The target is a BTB domain-containing protein from Caenorhabditis auriculariae.

Target sequence: MVFDCTVTLNVGGQLFYTRRSTLANRGENELYKIYSGQTMAESNGTYFIDRDPTLFRYILNYLRDGRVIFPDDPLIMAQLFQEAKALGLEELAEKISLSSKNATGYHDFKF

Starting minibinder: SSEDERFLRILRRYLAQLKRQLREAQRAVEAAEPGSEEGRAAERRVKRLRRAIESSKEFIEKFAEALAQ

Structure prediction before any mutation:
Amino acid sequence: MVFDCTVTLNVGGQLFYTRRSTLANRGENELYKIYSGQTMAESNGTYFIDRDPTLFRYILNYLRDGRVIFPDDPLIMAQLFQEAKALGLEELAEKISLSSKNATGYHDFKF
Amino acid sequence: SSEDERFLRILRRYLAQLKRQLREAQRAVEAAEPGSEEGRAAERRVKRLRRAIESSKEFIEKFAEALAQ
């Protein structure tokens, strides 16, 4: 289906695959610009995101499910905050900065 | 608490590491020939590090505010 096809994202050299509609789930942000057509694909049809891919799965999980789970690690939290700010995901950034860990030592946000 | 203070110490150490990396990247810009790819790559790294430093400072401030509540 052309409307909700698979989109290939190249994040700093690592490929991620998601449904196009996933990019629209959490309001306007840098990933929403791909959905809306404001960001152009590369000649090979992929969308390049000039970011480190290490924590990008958390961003996609946030967009997919409105929920993100990650360990209570100050470096992971600081770096995920940086990525959320860079991608214009302000609600996610706010939640990370206000978070407290659960009994298992993980953060689990539902939006 | 002592756990919260440890958390802040780790964050501040990370910020210090980013600042050191910024100085290294700035030196690479100065050492590169004008118009070279090495110089352009170093300039992109400087921009990324400045953004990371600003985000890290913002995160530390927000974390400290949350602890005061």

All structures and outcomes here are computed, and none has been measured.

Q: Binder Ser55, in helix 2, rests against target Phe81 and Gln82. What does the substitution S55A do?

A: It is predicted to be beneficial, and this candidate becomes the current lead. Alanine keeps both contacts, and binder Arg48 gains a salt bridge to target Asp50. A methyl group probably suits the aromatic neighbour, and the helix, better than a hydroxyl.

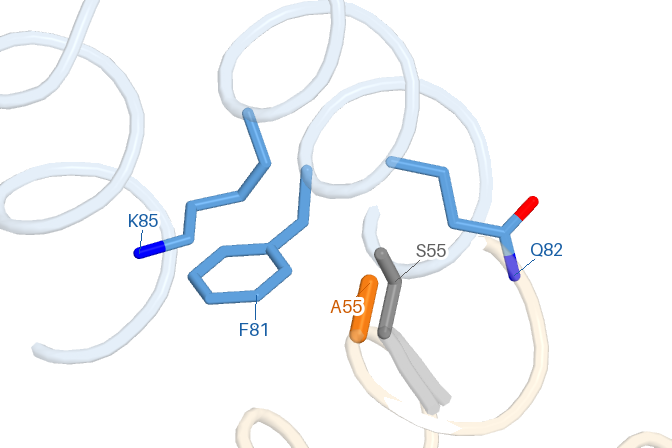
S55A with target Phe81, Gln82 and Lys85, showing the old side chain in gray, the new in orange and target residues in blue. In every panel, a dashed line is a polar contact in that particular model; the text follows the consensus of the predictions, so the two can differ.

Q: Binder Ile10 and Tyr14, in helix 1, cover the target from Pro74 to Gln82, while Arg48 and Lys62 pair with target Asp50 and Glu94. How does I10V, Y14H, R48Q, K62L fare?

A: It ranks far worse, with no reliable binding pose. Shrinking two side chains while removing two salt bridges may cost too much at once.

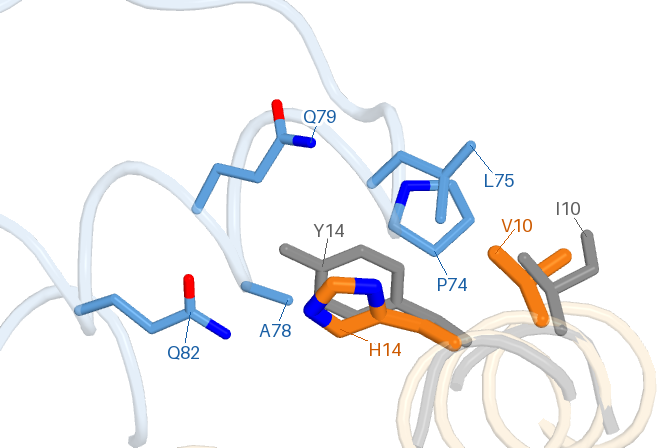
Y14H and I10V, overlaid on the earlier pose, with target Pro74, Leu75, Ala78 and Gln82.

Q: Binder Phe63, late in helix 2, has no consistent target contact. What about F63K?

A: The candidate is far more likely to bind, by the model, and becomes the current lead. Lys63 hydrogen-bonds to the backbone of target Ser99, and binder Glu3 gains a salt bridge to target Lys101, though the Arg48 bridge and binder Tyr14's contact with target Gln79 are lost. A long, flexible donor seems to reach a loop that the ring could not use.

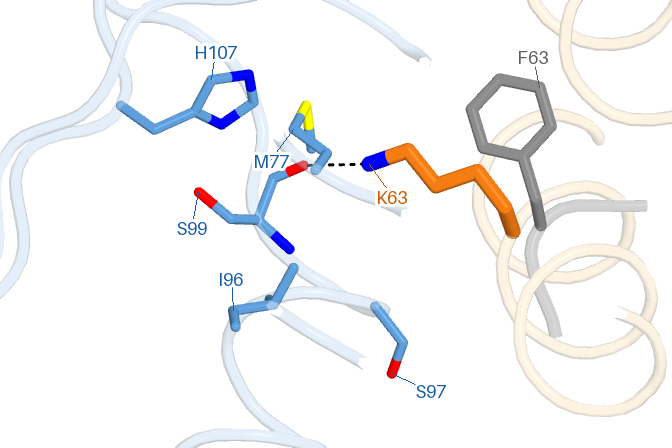
F63K with target Met77, Ile96, Ser97, Ser99 and His107.

Q: Binder Lys63 bonds to the target's Ser99 backbone. What follows from K63E?

A: It is predicted to be severely damaging, leaving the placement uncertain. Glutamate cannot donate a hydrogen bond. Since phenylalanine lacked that bond yet held a pose, the negative charge is probably unwelcome too.

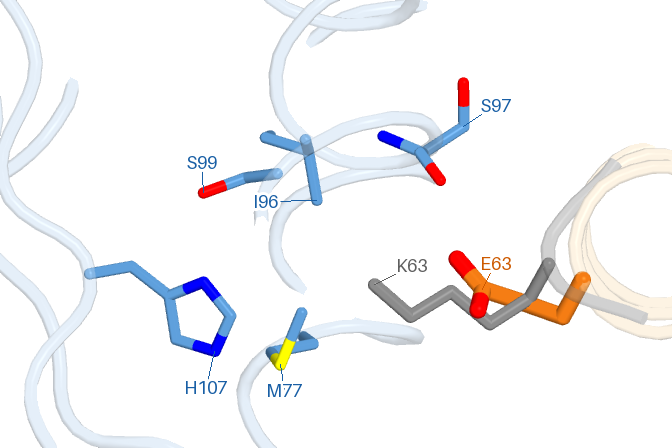
K63E, overlaid on the earlier pose, with target Ile96, Ser97 and Ser99.

Q: Binder Phe59 nestles among target Met77, Ala78, Phe81, Ile96 and Ser97. Binder Leu11, Leu18 and Ala66 meet target Pro74, Gln82 (faintly) and Leu98, respectively. What of L11F, L18F, F59Y, A66V?

A: The set is expected to reduce affinity greatly, and no dependable pose emerges. Every side chain grows, so crowding is plausible, as is a cost for burying tyrosine's hydroxyl. No single cause is isolated.

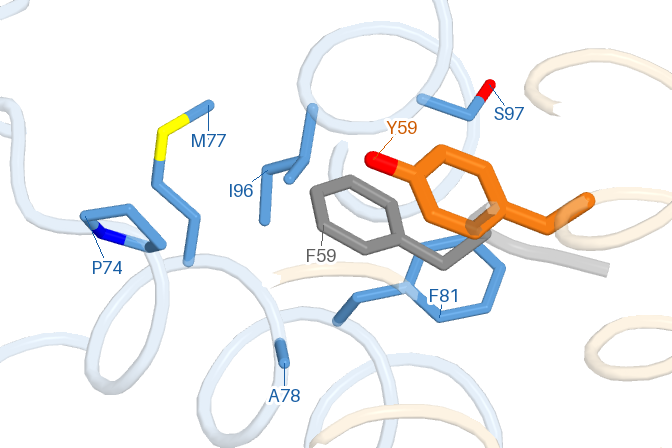
F59Y with target Met77, Ala78, Phe81, Ile96 and Ser97.

Q: Binder Ile10 and Tyr14 share target Leu75, Ala52 grazes target Gln82, and Glu58 pairs with target Lys85. How does I10V, Y14N, A52R, E58R compare?

A: It ranks far worse and cannot be placed with confidence. Arg58 would face a like charge and Asn14 would cover less surface, either of which might contribute.

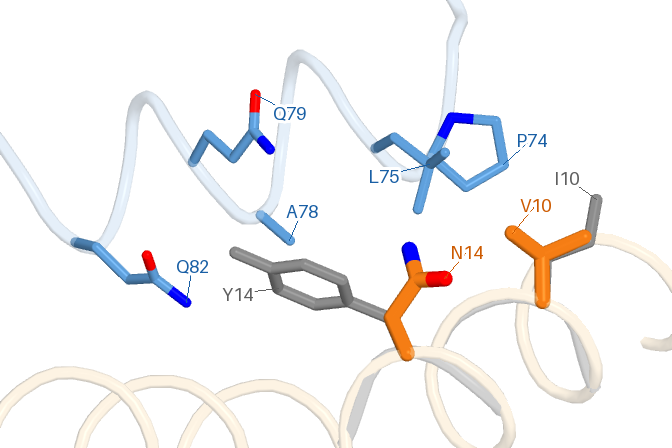
Y14N and I10V, overlaid on the earlier pose, with target Pro74, Leu75, Ala78 and Gln82.

Q: Binder Ile10 lies on target Pro74 and Leu75, Tyr14 bonds to target Gln82, Ala55 meets target Phe81 and Gln82, and Glu65 has no lasting partner. What does I10V, Y14H, A55S, E65A do?

A: It is predicted to be neutral, so the current lead stays. Val10 keeps its contacts, but His14 retains only target Leu75, and Ser55 only target Gln82. New packing by binder Lys62 on target Phe81 and binder Lys63 on target Ser97 may compensate. Evidently I10V and Y14H need not disrupt the pose.

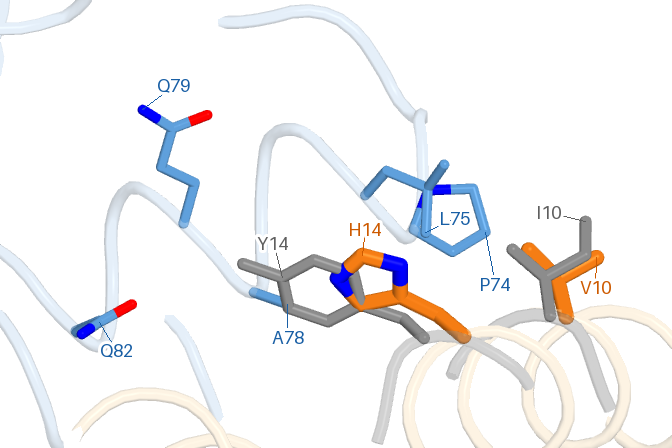
Y14H and I10V with target Pro74, Leu75, Ala78, Gln79 and Gln82.

Q: Binder Gln21, in helix 1, makes no steady contact with the target. Does Q21E matter?

A: It ranks about the same and is not kept. Glutamate finds no partner either, presumably being too distant for its charge to count.

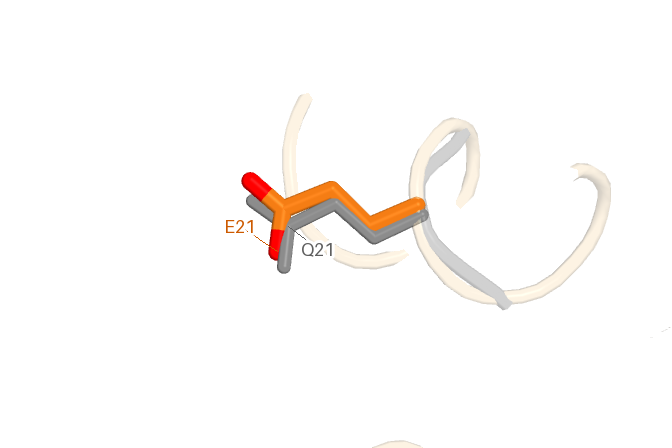
Q21E, with no target residue near enough to draw.

Q: Binder Lys62 forms a salt bridge with target Glu94 and leans on target Ser97. What happens with K62L alone?

A: It is predicted to be tolerated, without displacing the current lead. Leucine lies against target Phe81 and Ser97, so nonpolar contact may offset the lost bridge.

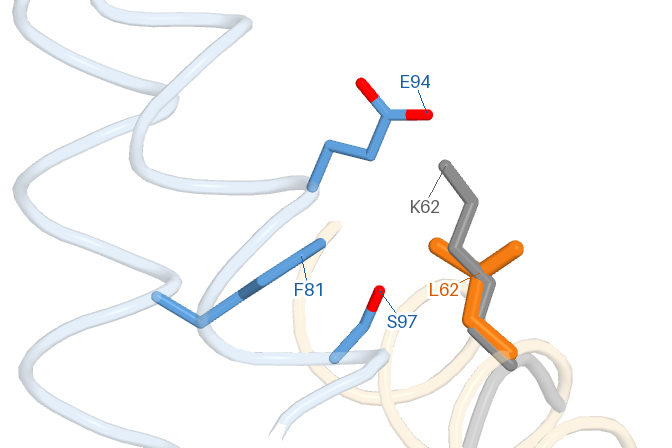
K62L with target Phe81, Glu94 and Ser97.

Q: Binder Phe59 sits in the largely nonpolar patch around target Met77, Phe81 and Ile96. What is the effect of F59N?

A: The candidate is less likely to bind, by the model. Asparagine touches only target Phe81, and the binder shifts. Its Phe7 trades target Pro74 for Phe81, and its Arg6 reaches target Ser99 and Lys101 as its Glu3 leaves Lys101. A small polar group probably cannot fill the patch and hold the helices in place.

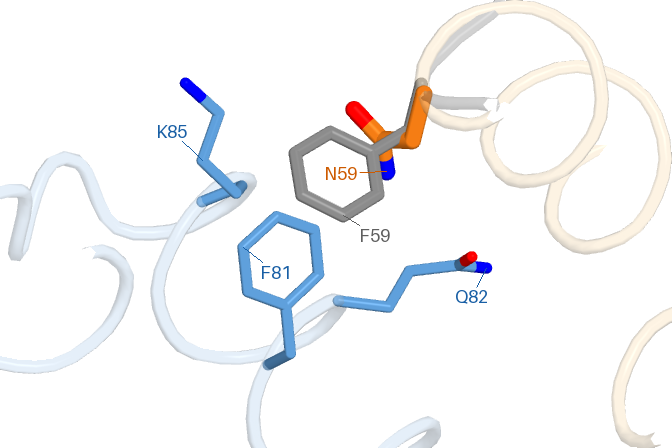
F59N, with the old binder overlaid on the new pose, beside target Phe81, Gln82 and Lys85.

Q: Binder Tyr14 covers target Leu75, Ala78 and Gln82, hydrogen-bonding to the last. How does Y14R fare?

A: It is predicted to be neutral and is not adopted. Arginine keeps the hydrogen bond and still lies along target Leu75 and Ala78. A long side chain with a polar tip apparently can stand in for the ring.

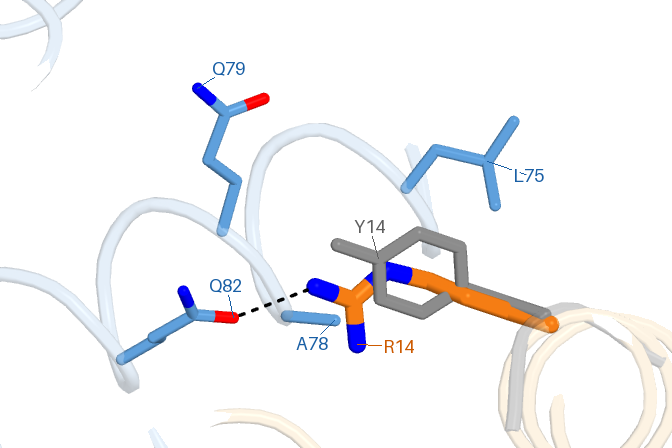
Y14R with target Leu75, Ala78, Gln79 and Gln82.

Q: Binder Lys62 engages target Glu94 and Ser97. What about K62N?

A: It ranks level with the current lead, which stays. Asparagine touches and hydrogen-bonds to target Ser97, and binder Lys63 adds a bond to that residue's backbone. As with leucine, the salt bridge seems replaceable.

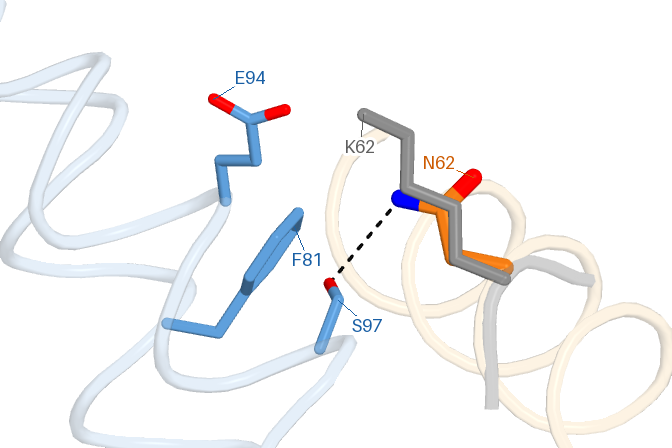
K62N with target Phe81, Glu94 and Ser97.

Q: Binder Phe7 and Ile10 flank target Pro74, reaching target Met77 and Leu75 respectively. Binder Arg48 and Ala52 just brush target Asp50 and Gln82. What comes of F7L, I10L, R48Y, A52G?

A: The set is predicted to be strongly deleterious, with no settled pose. Losing the ring could loosen packing, and glycine could weaken helix 2, but the effects cannot be separated.

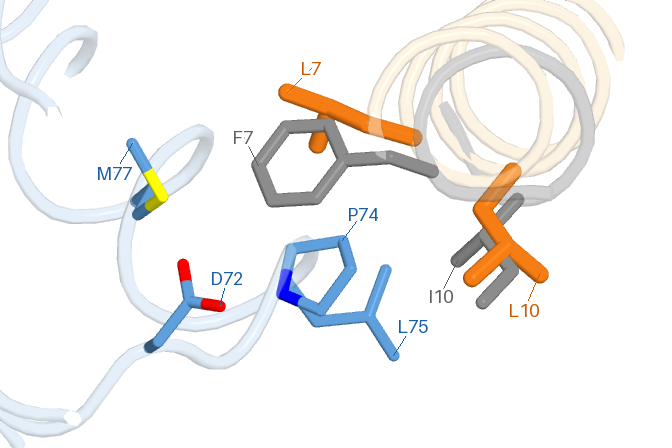
F7L and I10L with target Asp72, Pro74, Leu75 and Met77.

Q: Binder Tyr14 and Ala55 meet target Gln82, Ala55 and Glu58 meet target Phe81, and Glu58 pairs with target Lys85. Binder Arg51 has no regular partner. How does Y14H, R51W, A55I, E58V compare?

A: It is far less likely to bind, by the model, and its placement is unreliable. Isoleucine may crowd a spot suited to small residues, and valine cannot form the salt bridge, though neither is tested alone.

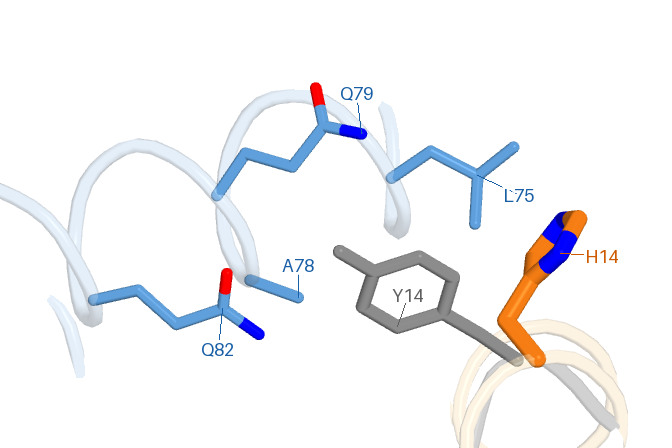
Y14H, overlaid on the earlier pose, with target Leu75, Ala78, Gln79 and Gln82.

Q: Binder Ile10 rests on target Pro74 and Leu75, Arg48 skims target Asp50, and Arg50 and Glu65 lack steady contacts. What does I10T, R48Q, R50K, E65A do?

A: It is expected to enhance affinity and becomes the current lead. Thr10, branched like isoleucine, keeps both contacts, Gln48 hydrogen-bonds to target Asp50, and Lys50 and Ala65 remain unengaged. The new bond may help, but the gain belongs to the set.

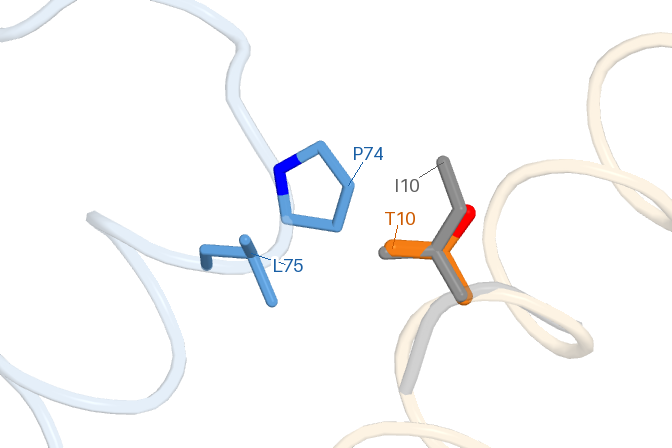
I10T with target Pro74 and Leu75.

Q: Binder Glu30, in helix 1, has no consistent target contact. What does E30R change?

A: It is predicted to be neutral and is not carried forward. Arginine is equally unengaged, so charge here probably matters little.

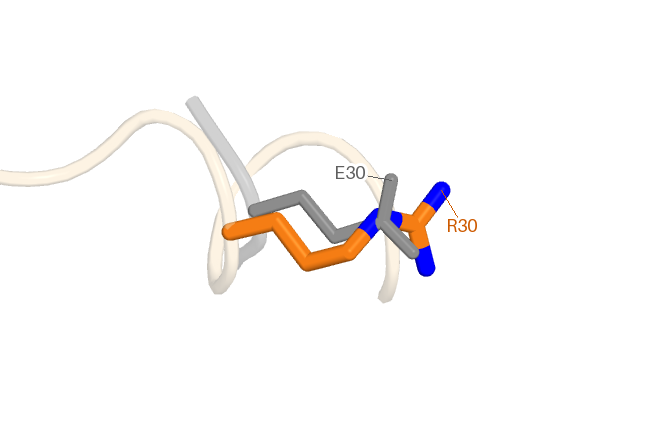
E30R, with no target residue within drawing range.

Q: Binder Gln48 bonds to target Asp50, and Glu58 pairs with target Lys85. Binder Leu18 grazes target Gln82, and Ala66 grazes target Ser97 and Leu98. How does L18I, Q48E, E58Y, A66Q fare?

A: It ranks far worse, yielding no trustworthy pose. Glu48 could repel target Asp50, and Tyr58 gives up the salt bridge, but neither can be singled out.

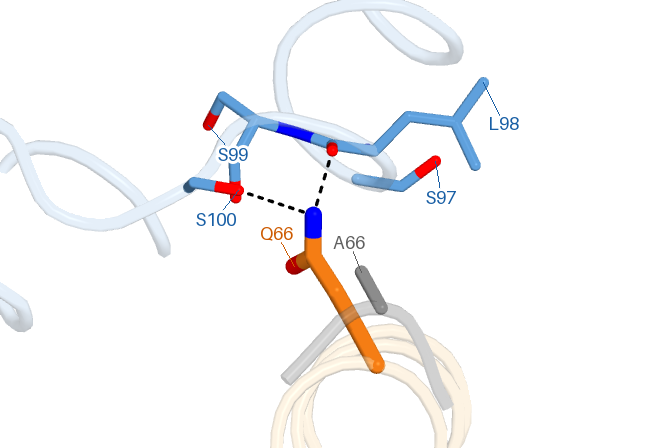
A66Q with target Ser97, Leu98, Ser99 and Ser100.

The best design carries I10T, R48Q, R50K, S55A, F63K and E65A. It ranks far better than the start, and its interface is predicted with confidence.

Final sequence: SSEDERFLRTLRRYLAQLKRQLREAQRAVEAAEPGSEEGRAAERRVKQLKRAIEASKEFIEKKAAALAQ

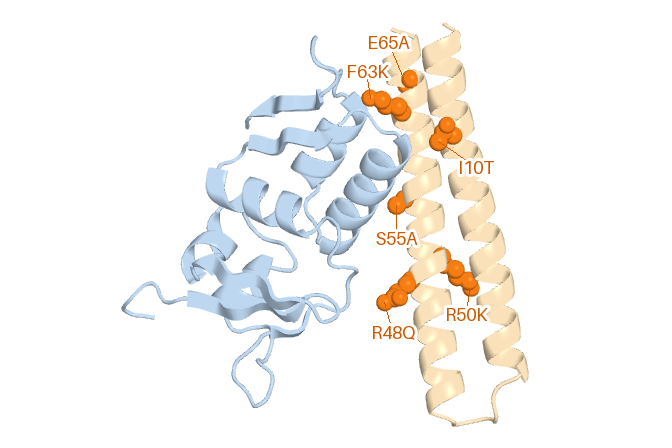
The final complex, with the target pale blue, the binder pale orange and side chains that differ from the start as orange spheres.

The predictions favor a nonpolar centre with polar partners around it. Binder position 59 is best served by phenylalanine against target Met77, Ala78, Phe81 and Ile96. Position 63 favors lysine, which reaches the target's Ser99 backbone, and position 55 favors a small residue, preferably alanine, beside target Phe81.

In binder helix 1, Phe7, Leu11 and a branched residue at 10 cover target Pro74, while tyrosine or arginine at 14 spans target Leu75 and Ala78 and bonds to Gln82. Binder Glu3, Gln48 and Glu58 complement target Lys101, Asp50 and Lys85. Binder position 62 accepts lysine, leucine or asparagine, and the charge changes at 21 and 30 make little difference.

The predictions argue against glutamate at binder position 63 and a small polar residue at 59. They also suggest caution about replacing binder Glu58 or enlarging several interface residues together, although that evidence comes only from combined substitutions.